Researcher: The target is a putative PX domain-containing protein from Hamiltosporidium.

Target sequence: MTNSDIFEISIQKHIYLPEKNCTVYEIVCITNSDHFEKCHSRVLRRYSEFRALHYKMKKDIPALPQFPSKCLNRLNYNVVQERHYMLNAYIKYLGELFFEKKNFNEKWAKCFVEFITNSEYKIK

Starting nanobody, numbered sequentially along the chain: EVKLVESGGGLVQPGGSLRLSCAASGSIFNMLTMGWYRQTPGKQRDLVADINFNGKTKYGDSVKGRFTISRDNTKNTVYLQMNSLKPEDTAVYYCYGRLTPREQYWGQGTQVTVSS

The predicted pose of the binder on its target:
Amino acid sequence: MTNSDIFEISIQKHIYLPEKNCTVYEIVCITNSDHFEKCHSRVLRRYSEFRALHYKMKKDIPALPQFPSKCLNRLNYNVVQERHYMLNAYIKYLGELFFEKKNFNEKWAKCFVEFITNSEYKIK
Amino acid sequence: EVKLVESGGGLVQPGGSLRLSCAASGSIFNMLTMGWYRQTPGKQRDLVADINFNGKTKYGDSVKGRFTISRDNTKNTVYLQMNSLKPEDTAVYYCYGRLTPREQYWGQGTQVTVSS
């Protein structure tokens, strides 16, 4: 047993995509955990994808924190900055929950891993 | 950023009651474990109580049965109801919030004095 296990996840930056007229948030994950294939992952997710993840996970974990409502001014600088802060906290919380519950083969856990490591993964 | 502001401290007689409140700013309150630590001069801070976003609570041994922690996520506020107060409960009470073991936030503290 080692106490050198590492799991670090954060949203490093947000990027405006003019062609899609949306903001994406860069999730970076660094880990030596066996539950992850790569030690370093980087994926881009838009706010609506985080929201979809939330409601999918809520089916298996009904006591998740509340997720903010949609916002009409989604490209406003203050809204983007507040979303960056909130989504960063949210994804860190999910990381803590992932290792706390230790039921790594459950649907929500596999969905979480795909969401933060696989850019091709889509939530229905 | 999370900022925490305590209120409700003061002077109370032994056997009396006080209710502490902690108002939190910021958008992540509903993700935090919220709680209270207390500190007497010359000693380290001791856990009094905490409560996660699901309402699951934990209490220090010396306050079990006398103190009750609660939270109101619509008001971004955590409360500590302190009953049957004793002189040894005299301390500065600090509100805290925790997102992960490494990301903690602290209030500036409120004095509670239990004295005849």
């Amino acid at each position: 047993m080692t106490n050198s296990d590492i799991f670090e996840i954060s949203i490093q930056k947000h990027i405006y995509l003019p062609e899609k007229n949306c903001t994406v948030y860069e999730i970076v994950c660094i880990t030596n955990s066996d539950h992850f294939e790569k030690c370093h992952s980087r994926v881009l997710r838009r706010y609506s994808e985080f929201r979809a993840l939330h409601y999918k996970m809520k089916k298996d974990i009904p006591a998740l924190p509340q997720f903010p409502s949609k916002c009409l001014n989604r490209l406003n600088y203050n809204v983007v900055q507040e979303r960056h802060y909130m989504l960063n906290a949210y994804i860190k919380y999910l990381g803590e929950l992932f290792f706390e519950k230790k039921n790594f083969n459950e649907k929500w856990a596999k969905c979480f891993v795909e969401f933060i490591t696989n850019s091709e993964y889509k939530i229905k | 950023e999370v900022k925490l502001v305590e209120s409700g401290g003061g002077l109370v007689q032994p056997g009396g009651s006080l209710r502490l409140s902690c108002a939190a700013s910021g958008s992540i309150f509903n993700m935090l474990t919220m709680g209270w630590y207390r500190q007497t001069p010359g000693k380290q801070r001791d856990l009094v109580a905490d409560i996660n976003f699901n309402g699951k609570t934990k209490y220090g041994d010396s306050v079990k049965g006398r103190f009750t922690i609660s939270r109101d996520n619509t008001k971004n506020t955590v409360y500590l109801q302190m009953n049957s107060l004793k002189p040894e409960d005299t301390a500065v009470y600090y509100c805290y919030g925790r997102l992960t073991p490494r990301e903690q936030y602290w209030g500036q503290g409120t004095q509670v004095t239990v004295s005849s």

Modeller: Every structure and outcome here is a computed prediction, with no measured affinity behind it.

Researcher: What does L99Y do in the binder's CDR3?

Modeller: It ranks worse than the starting design. Leu99 rests against the target's Ala89 and Lys92, whereas the tyrosine mutant cannot be placed with confidence. A larger ring may fit poorly against that helix.

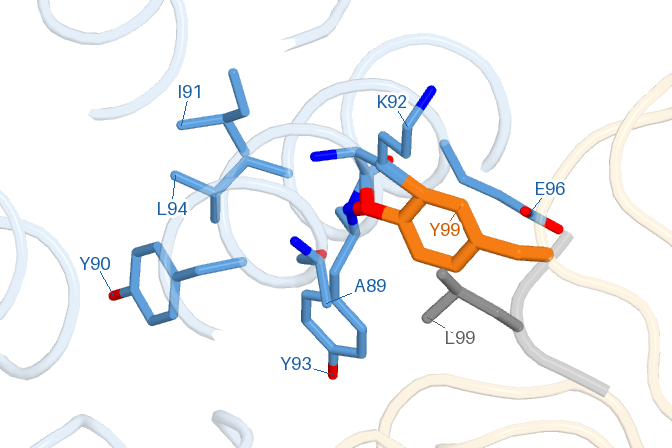
L99Y near target Ala89 and Lys92, with the old side chain gray, the new one orange and target residues blue. The close-ups each come from a single predicted structure, whose polar contacts are dashed; the text follows the consensus of the predictions, so the two can differ.

Researcher: And I28L+T100S, in CDR1 and CDR3?

Modeller: The pair underperforms in silico. Originally, Ile28 lies against target Tyr85 and Ala89, and Thr100 against target Glu96. Moving a branch and removing a methyl group are modest changes, yet the binding mode becomes uncertain, and neither can be singled out.

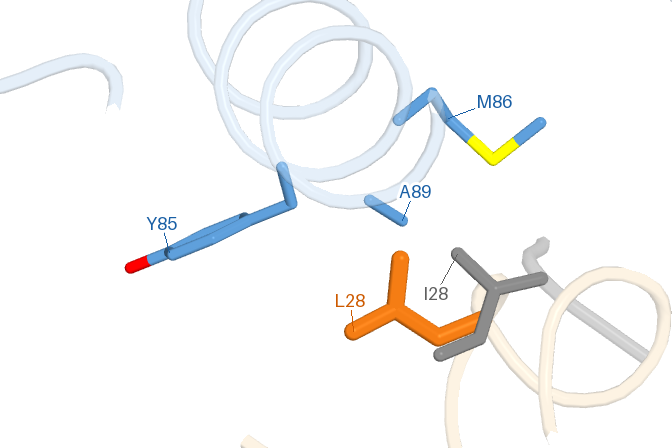
I28L beside target Tyr85, Met86 and Ala89.

Researcher: How does L99D+R102K compare, both in CDR3?

Modeller: It is expected to reduce affinity. Aspartate puts a charge where Leu99 meets target Ala89, and lysine replaces the arginine that forms a salt bridge with target Glu8. Either could hurt, but no reliable complex emerges to show which.

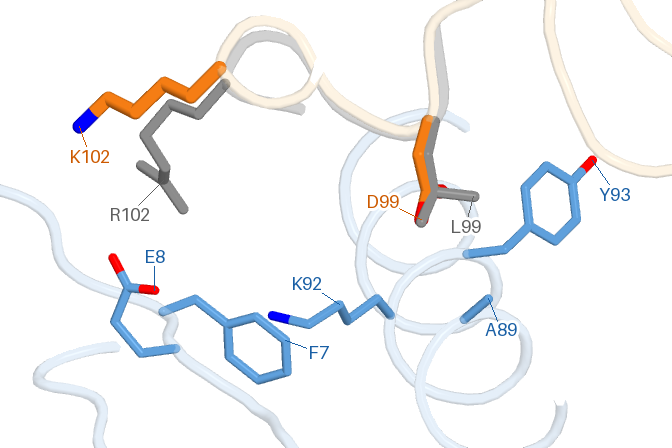
L99D+R102K laid onto the earlier design's pose, near target Glu8, Ala89 and Lys92.

Researcher: What about L99M+Y105F, also in CDR3?

Modeller: This ranks worse, with an unresolved pose. The binder's Tyr105 has no consistent target contact to lose, while methionine is more flexible than the leucine it replaces. That casts suspicion on position 99 without isolating it.

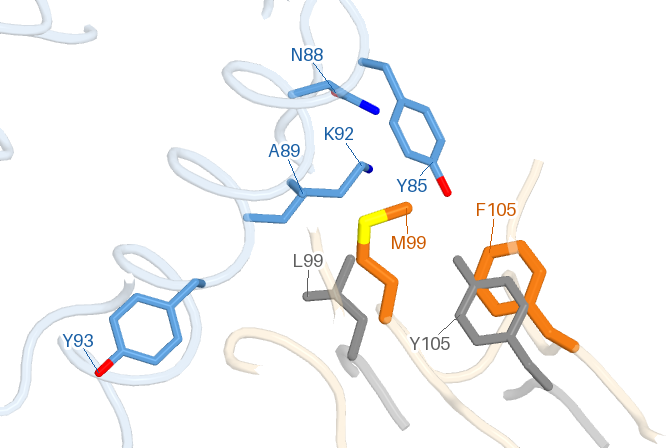
L99M+Y105F near target Tyr85, Ala89 and Lys92.

Researcher: Take S27D+T100D+Y105L, across CDR1 and CDR3.

Modeller: Predicted affinity falls. Ser27 hydrogen-bonds to target Glu82 and Thr100 touches target Glu96, so both aspartates would face acidic partners. Repulsion is plausible, although the placement is unreliable and Y105L may contribute.

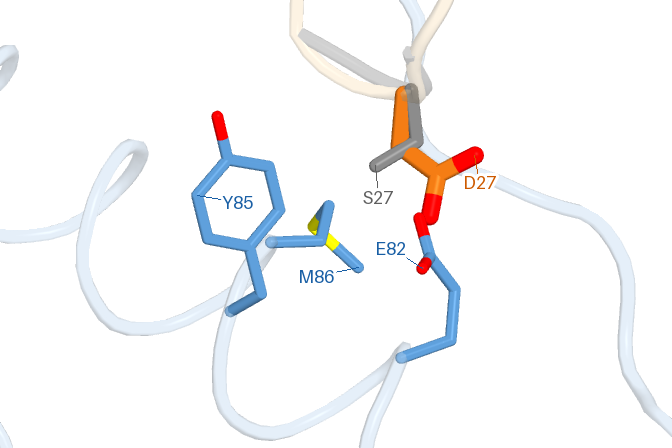
S27D laid onto the earlier design's pose, near target Glu82, Tyr85 and Met86.

Researcher: What happens with M31I in CDR1?

Modeller: It underperforms in silico. Met31 reaches into a hydrophobic patch formed by target Pro65, Met86, Ala89 and Tyr90. The shorter, branched isoleucine may fill it less well, though the mutant yields no trustworthy structure.

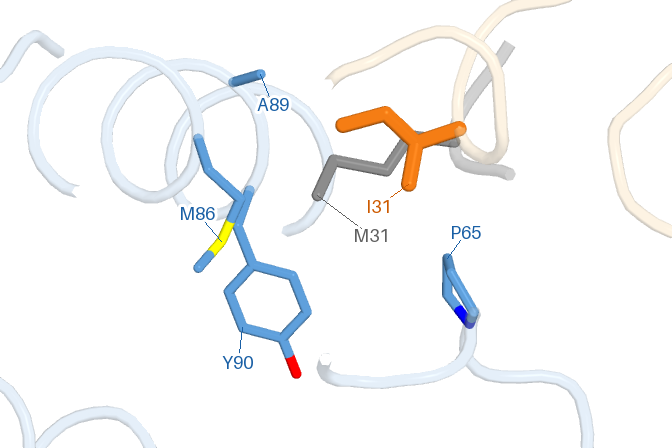
M31I among target Pro65, Met86, Ala89 and Tyr90.

Researcher: And R102F alone?

Modeller: The ranking is worse, and the pose is uncertain. Phenylalanine cannot reproduce Arg102's salt bridge to Glu8 on a target strand, which suggests that this charge pair helps hold the starting design.

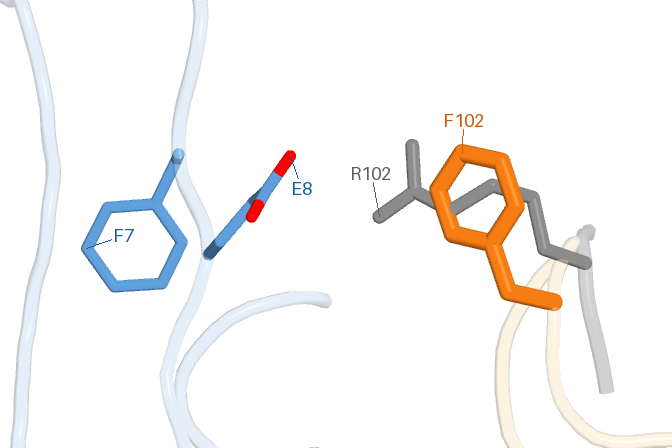
R102F next to target Phe7 and Glu8.

Researcher: How does F53M+T100H fare, in CDR2 and CDR3?

Modeller: It is expected to reduce affinity. Phe53 covers the target's Ala63, Leu64 and Pro65 loop and touches its Tyr93. The mutant loses that ring and puts a bulkier residue by target Glu96, but without a dependable pose the cause stays open.

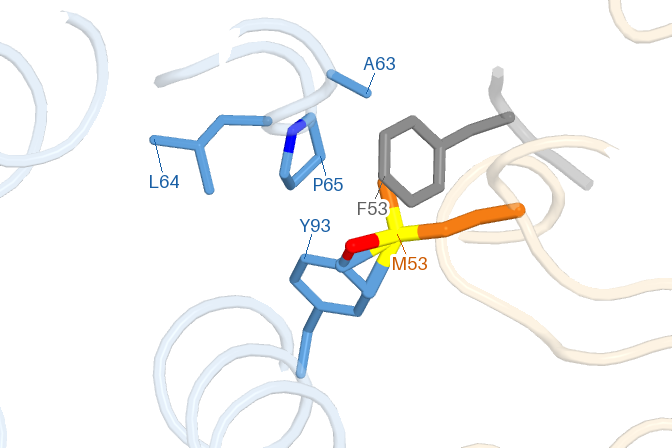
F53M near target Ala63, Leu64, Pro65 and Tyr93.

Researcher: What about I28V?

Modeller: Valine ranks worse. It is one carbon smaller than Ile28 and may reach target Tyr85 and Ala89 less well, although no convincing complex is predicted to support that.

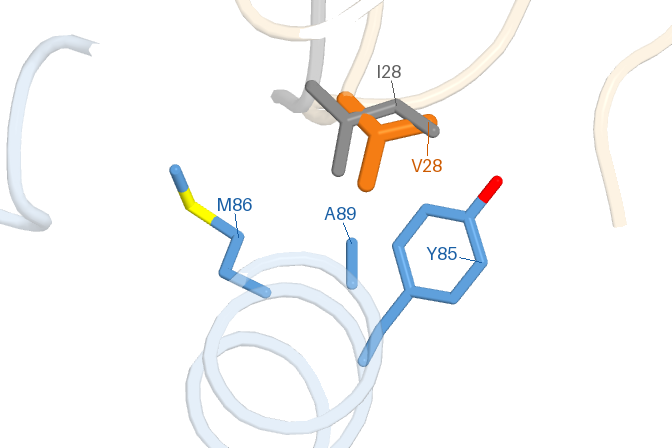
I28V beside target Tyr85, Met86 and Ala89.

Researcher: And S27T+F53L?

Modeller: This mutant underperforms, so the starting design remains the incumbent. Threonine retains a hydroxyl for target Glu82, and leucine remains hydrophobic for target Pro65 and Tyr93. Even so, the pose is unsettled, leaving no new contacts to explain the result.

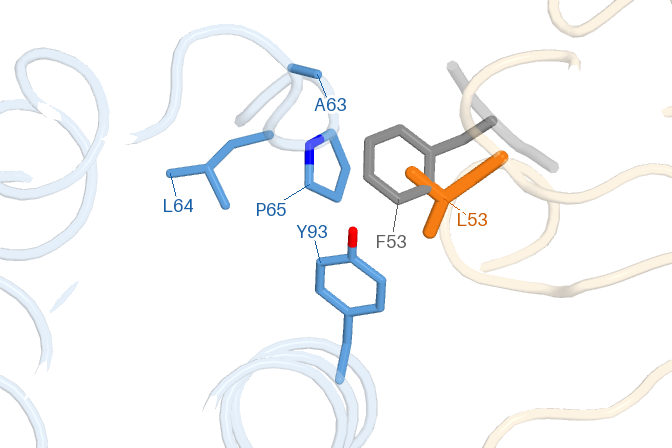
F53L near target Ala63, Leu64, Pro65 and Tyr93.

Researcher: What does N54L do in CDR2?

Modeller: It outperforms the start in silico and becomes the incumbent. Asn54 touches target Ala63, whereas Leu54 settles against target Leu97, so a nonpolar side chain probably suits this spot. The fit shifts elsewhere too: the binder's Met31 exchanges target Met86 for Tyr93, and its Phe53 leaves target Ala63.

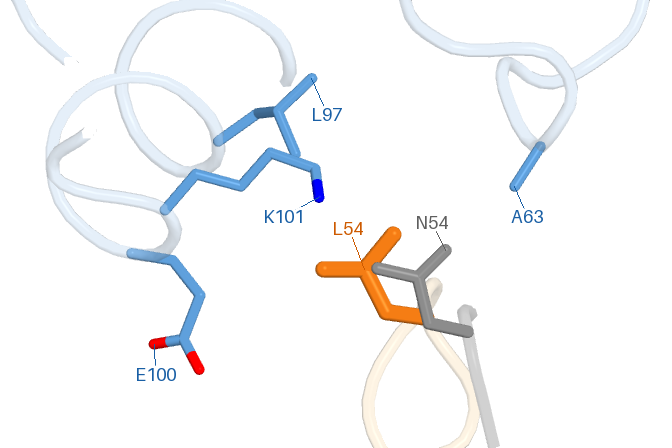
N54L near target Ala63 and Leu97, with the old binder laid onto the new pose.

Researcher: How does F53I compare with that incumbent?

Modeller: It ranks about level, and Phe53 stays. The ring now lies against target Tyr93, Glu96 and Leu97, while isoleucine keeps Tyr93 and trades the others for Pro65. With Leu54 present, position 53 apparently needs no aromatic ring.

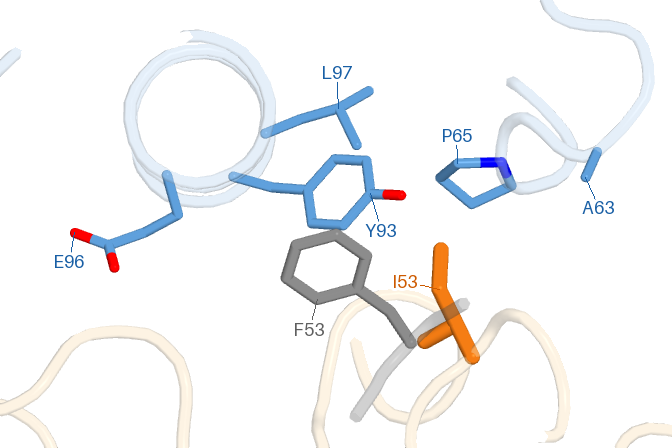
F53I among target Pro65, Tyr93, Glu96 and Leu97.

Researcher: What about L54N+T100F+R102L?

Modeller: That ranks worse. Asn54 replaces packing on target Leu97 with a hydrogen bond to target Glu100. The binder's Phe100 leaves target Lys92 and spreads over Met1, Phe7, Gly95 and Glu96, while its Leu102 has no lasting contact.

The salt bridges from binder 102 to target Glu8 and from binder Glu103 to target Lys92 both vanish. Binder Arg98 gains one with target Glu96, but the gains seem not to cover the losses.

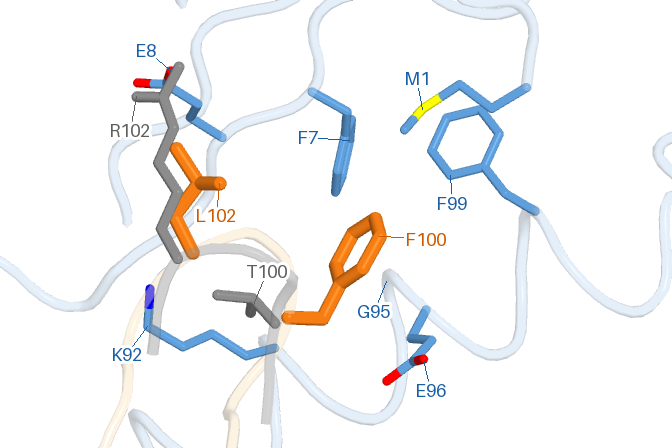
T100F and R102L near target Met1, Phe7, Glu8 and Glu96.

Researcher: And S27R+E103D, in CDR1 and CDR3?

Modeller: It ranks far better and takes over as the incumbent. Arg27 turns serine's hydrogen bond with target Glu82 into a salt bridge and packs against Glu82 and Met86. The shorter Asp103 keeps the salt bridge to target Lys92 but no longer packs against it.

The binder's Leu99 also gains target Tyr93, and its Arg102 adds packing against target Glu8. Charge complementarity and a closer CDR3 fit may both help, but the credit cannot be divided.

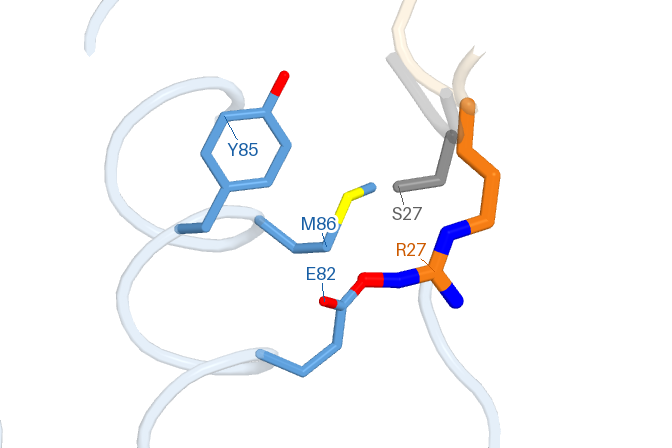
S27R beside target Glu82, Tyr85 and Met86.

Researcher: What does M31W+P101R do, in the same loops?

Modeller: It is expected to reduce affinity, so the incumbent stands. Trp31 keeps methionine's target partners, Pro65, Ala89, Tyr90 and Tyr93, and adds Pro68 and Met86, while binder Asn30 gains target Pro65. Pro101 only grazes target Glu96, and Arg101 only brushes target Asp5. These contacts do not explain the drop, though losing proline might loosen CDR3.

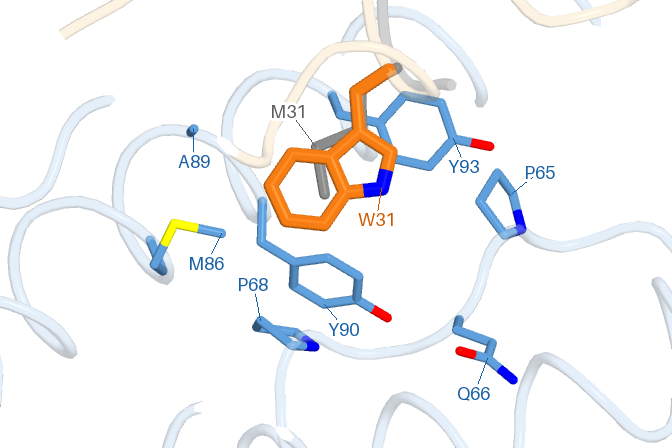
M31W among target Pro65, Pro68, Met86, Tyr90 and Tyr93.

Researcher: How about R27S+M31W+F53P, across CDR1 and CDR2?

Modeller: This outperforms the incumbent in silico and replaces it. Ser27 returns to a hydrogen bond with target Glu82, so the arginine is dispensable in this combination. Trp31 retains methionine's partners and now reaches target His54 and Phe67. Pro53 touches target Pro65 and Tyr93, giving up phenylalanine's contacts with Glu96, Leu97 and Glu100.

Nearby, binder Asn30 meets target Pro65 and hydrogen-bonds to the Gln66 backbone, and binder Leu54 moves from target Leu97 to Ile61. Binder Ile28 loses target Met86, and binder Asn52 loses its hydrogen bond to target Glu100. The compact proline may let tryptophan seat differently, but that is an inference.

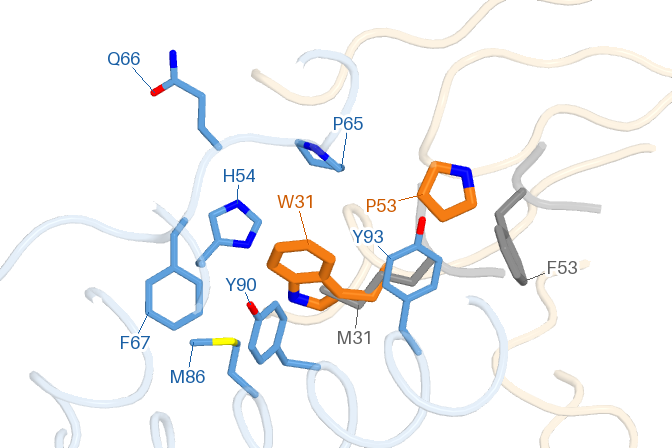
M31W and F53P near target His54, Pro65, Phe67, Tyr90 and Tyr93.

Researcher: And W31I?

Modeller: It ranks far worse. Isoleucine still touches target Pro65, Ala89, Tyr90 and Tyr93 but misses His54 and Phe67, and binder Leu54 loses target Ile61 and Leu64. This single change suggests that the large ring both fills the patch and supports CDR2's placement, consistent with isoleucine's earlier result here.

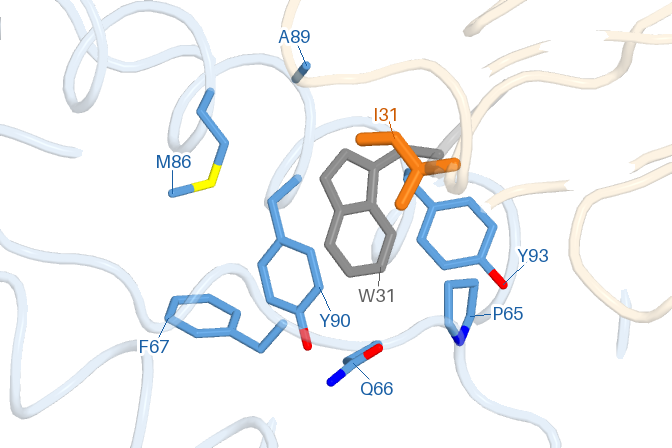
W31I among target Pro65, Phe67, Ala89, Tyr90 and Tyr93.

Researcher: Which design is best overall?

Modeller: The one carrying M31W+F53P+N54L+E103D, with serine restored at 27. It ranks far better than the start, and its interface is predicted with confidence.

Its sequence is: EVKLVESGGGLVQPGGSLRLSCAASGSIFNWLTMGWYRQTPGKQRDLVADINPLGKTKYGDSVKGRFTISRDNTKNTVYLQMNSLKPEDTAVYYCYGRLTPRDQYWGQGTQVTVSS

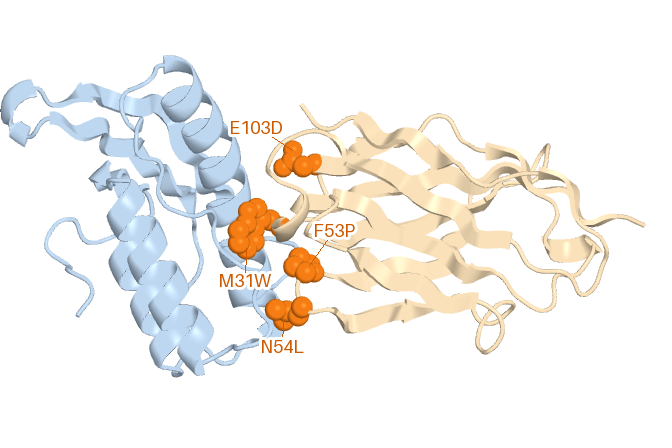
The whole final complex, with the target pale blue, the binder pale orange and side chains that differ from the start as orange spheres.

Researcher: What does this target want from a binder?

Modeller: The predictions favor hydrophobic packing across the target's Ile61 to Phe67 loop and its Tyr85 to Tyr93 helical face. On the binder, that means a large aromatic at 31, leucine at 54, and Ile28 and Leu99 against target Ala89. Position 53 accepts isoleucine or, alongside Trp31, proline.

Around that core, they favor serine or arginine at binder 27 for target Glu82, Asn30 for the target's Gln66 backbone, and Thr100 by target Lys92 and Glu96. The binder's first two residues add backbone hydrogen bonds to target Tyr85. Binder Arg102 and an acid at 103 are worth keeping, although their salt bridges to target Glu8 and Lys92 are evidence from earlier designs.

The predictions disfavor isoleucine at binder 31, valine at 28, tyrosine at 99 and phenylalanine at 102. Aspartates facing target Glu82 or Glu96 also look unfavorable, though they appear only in combination.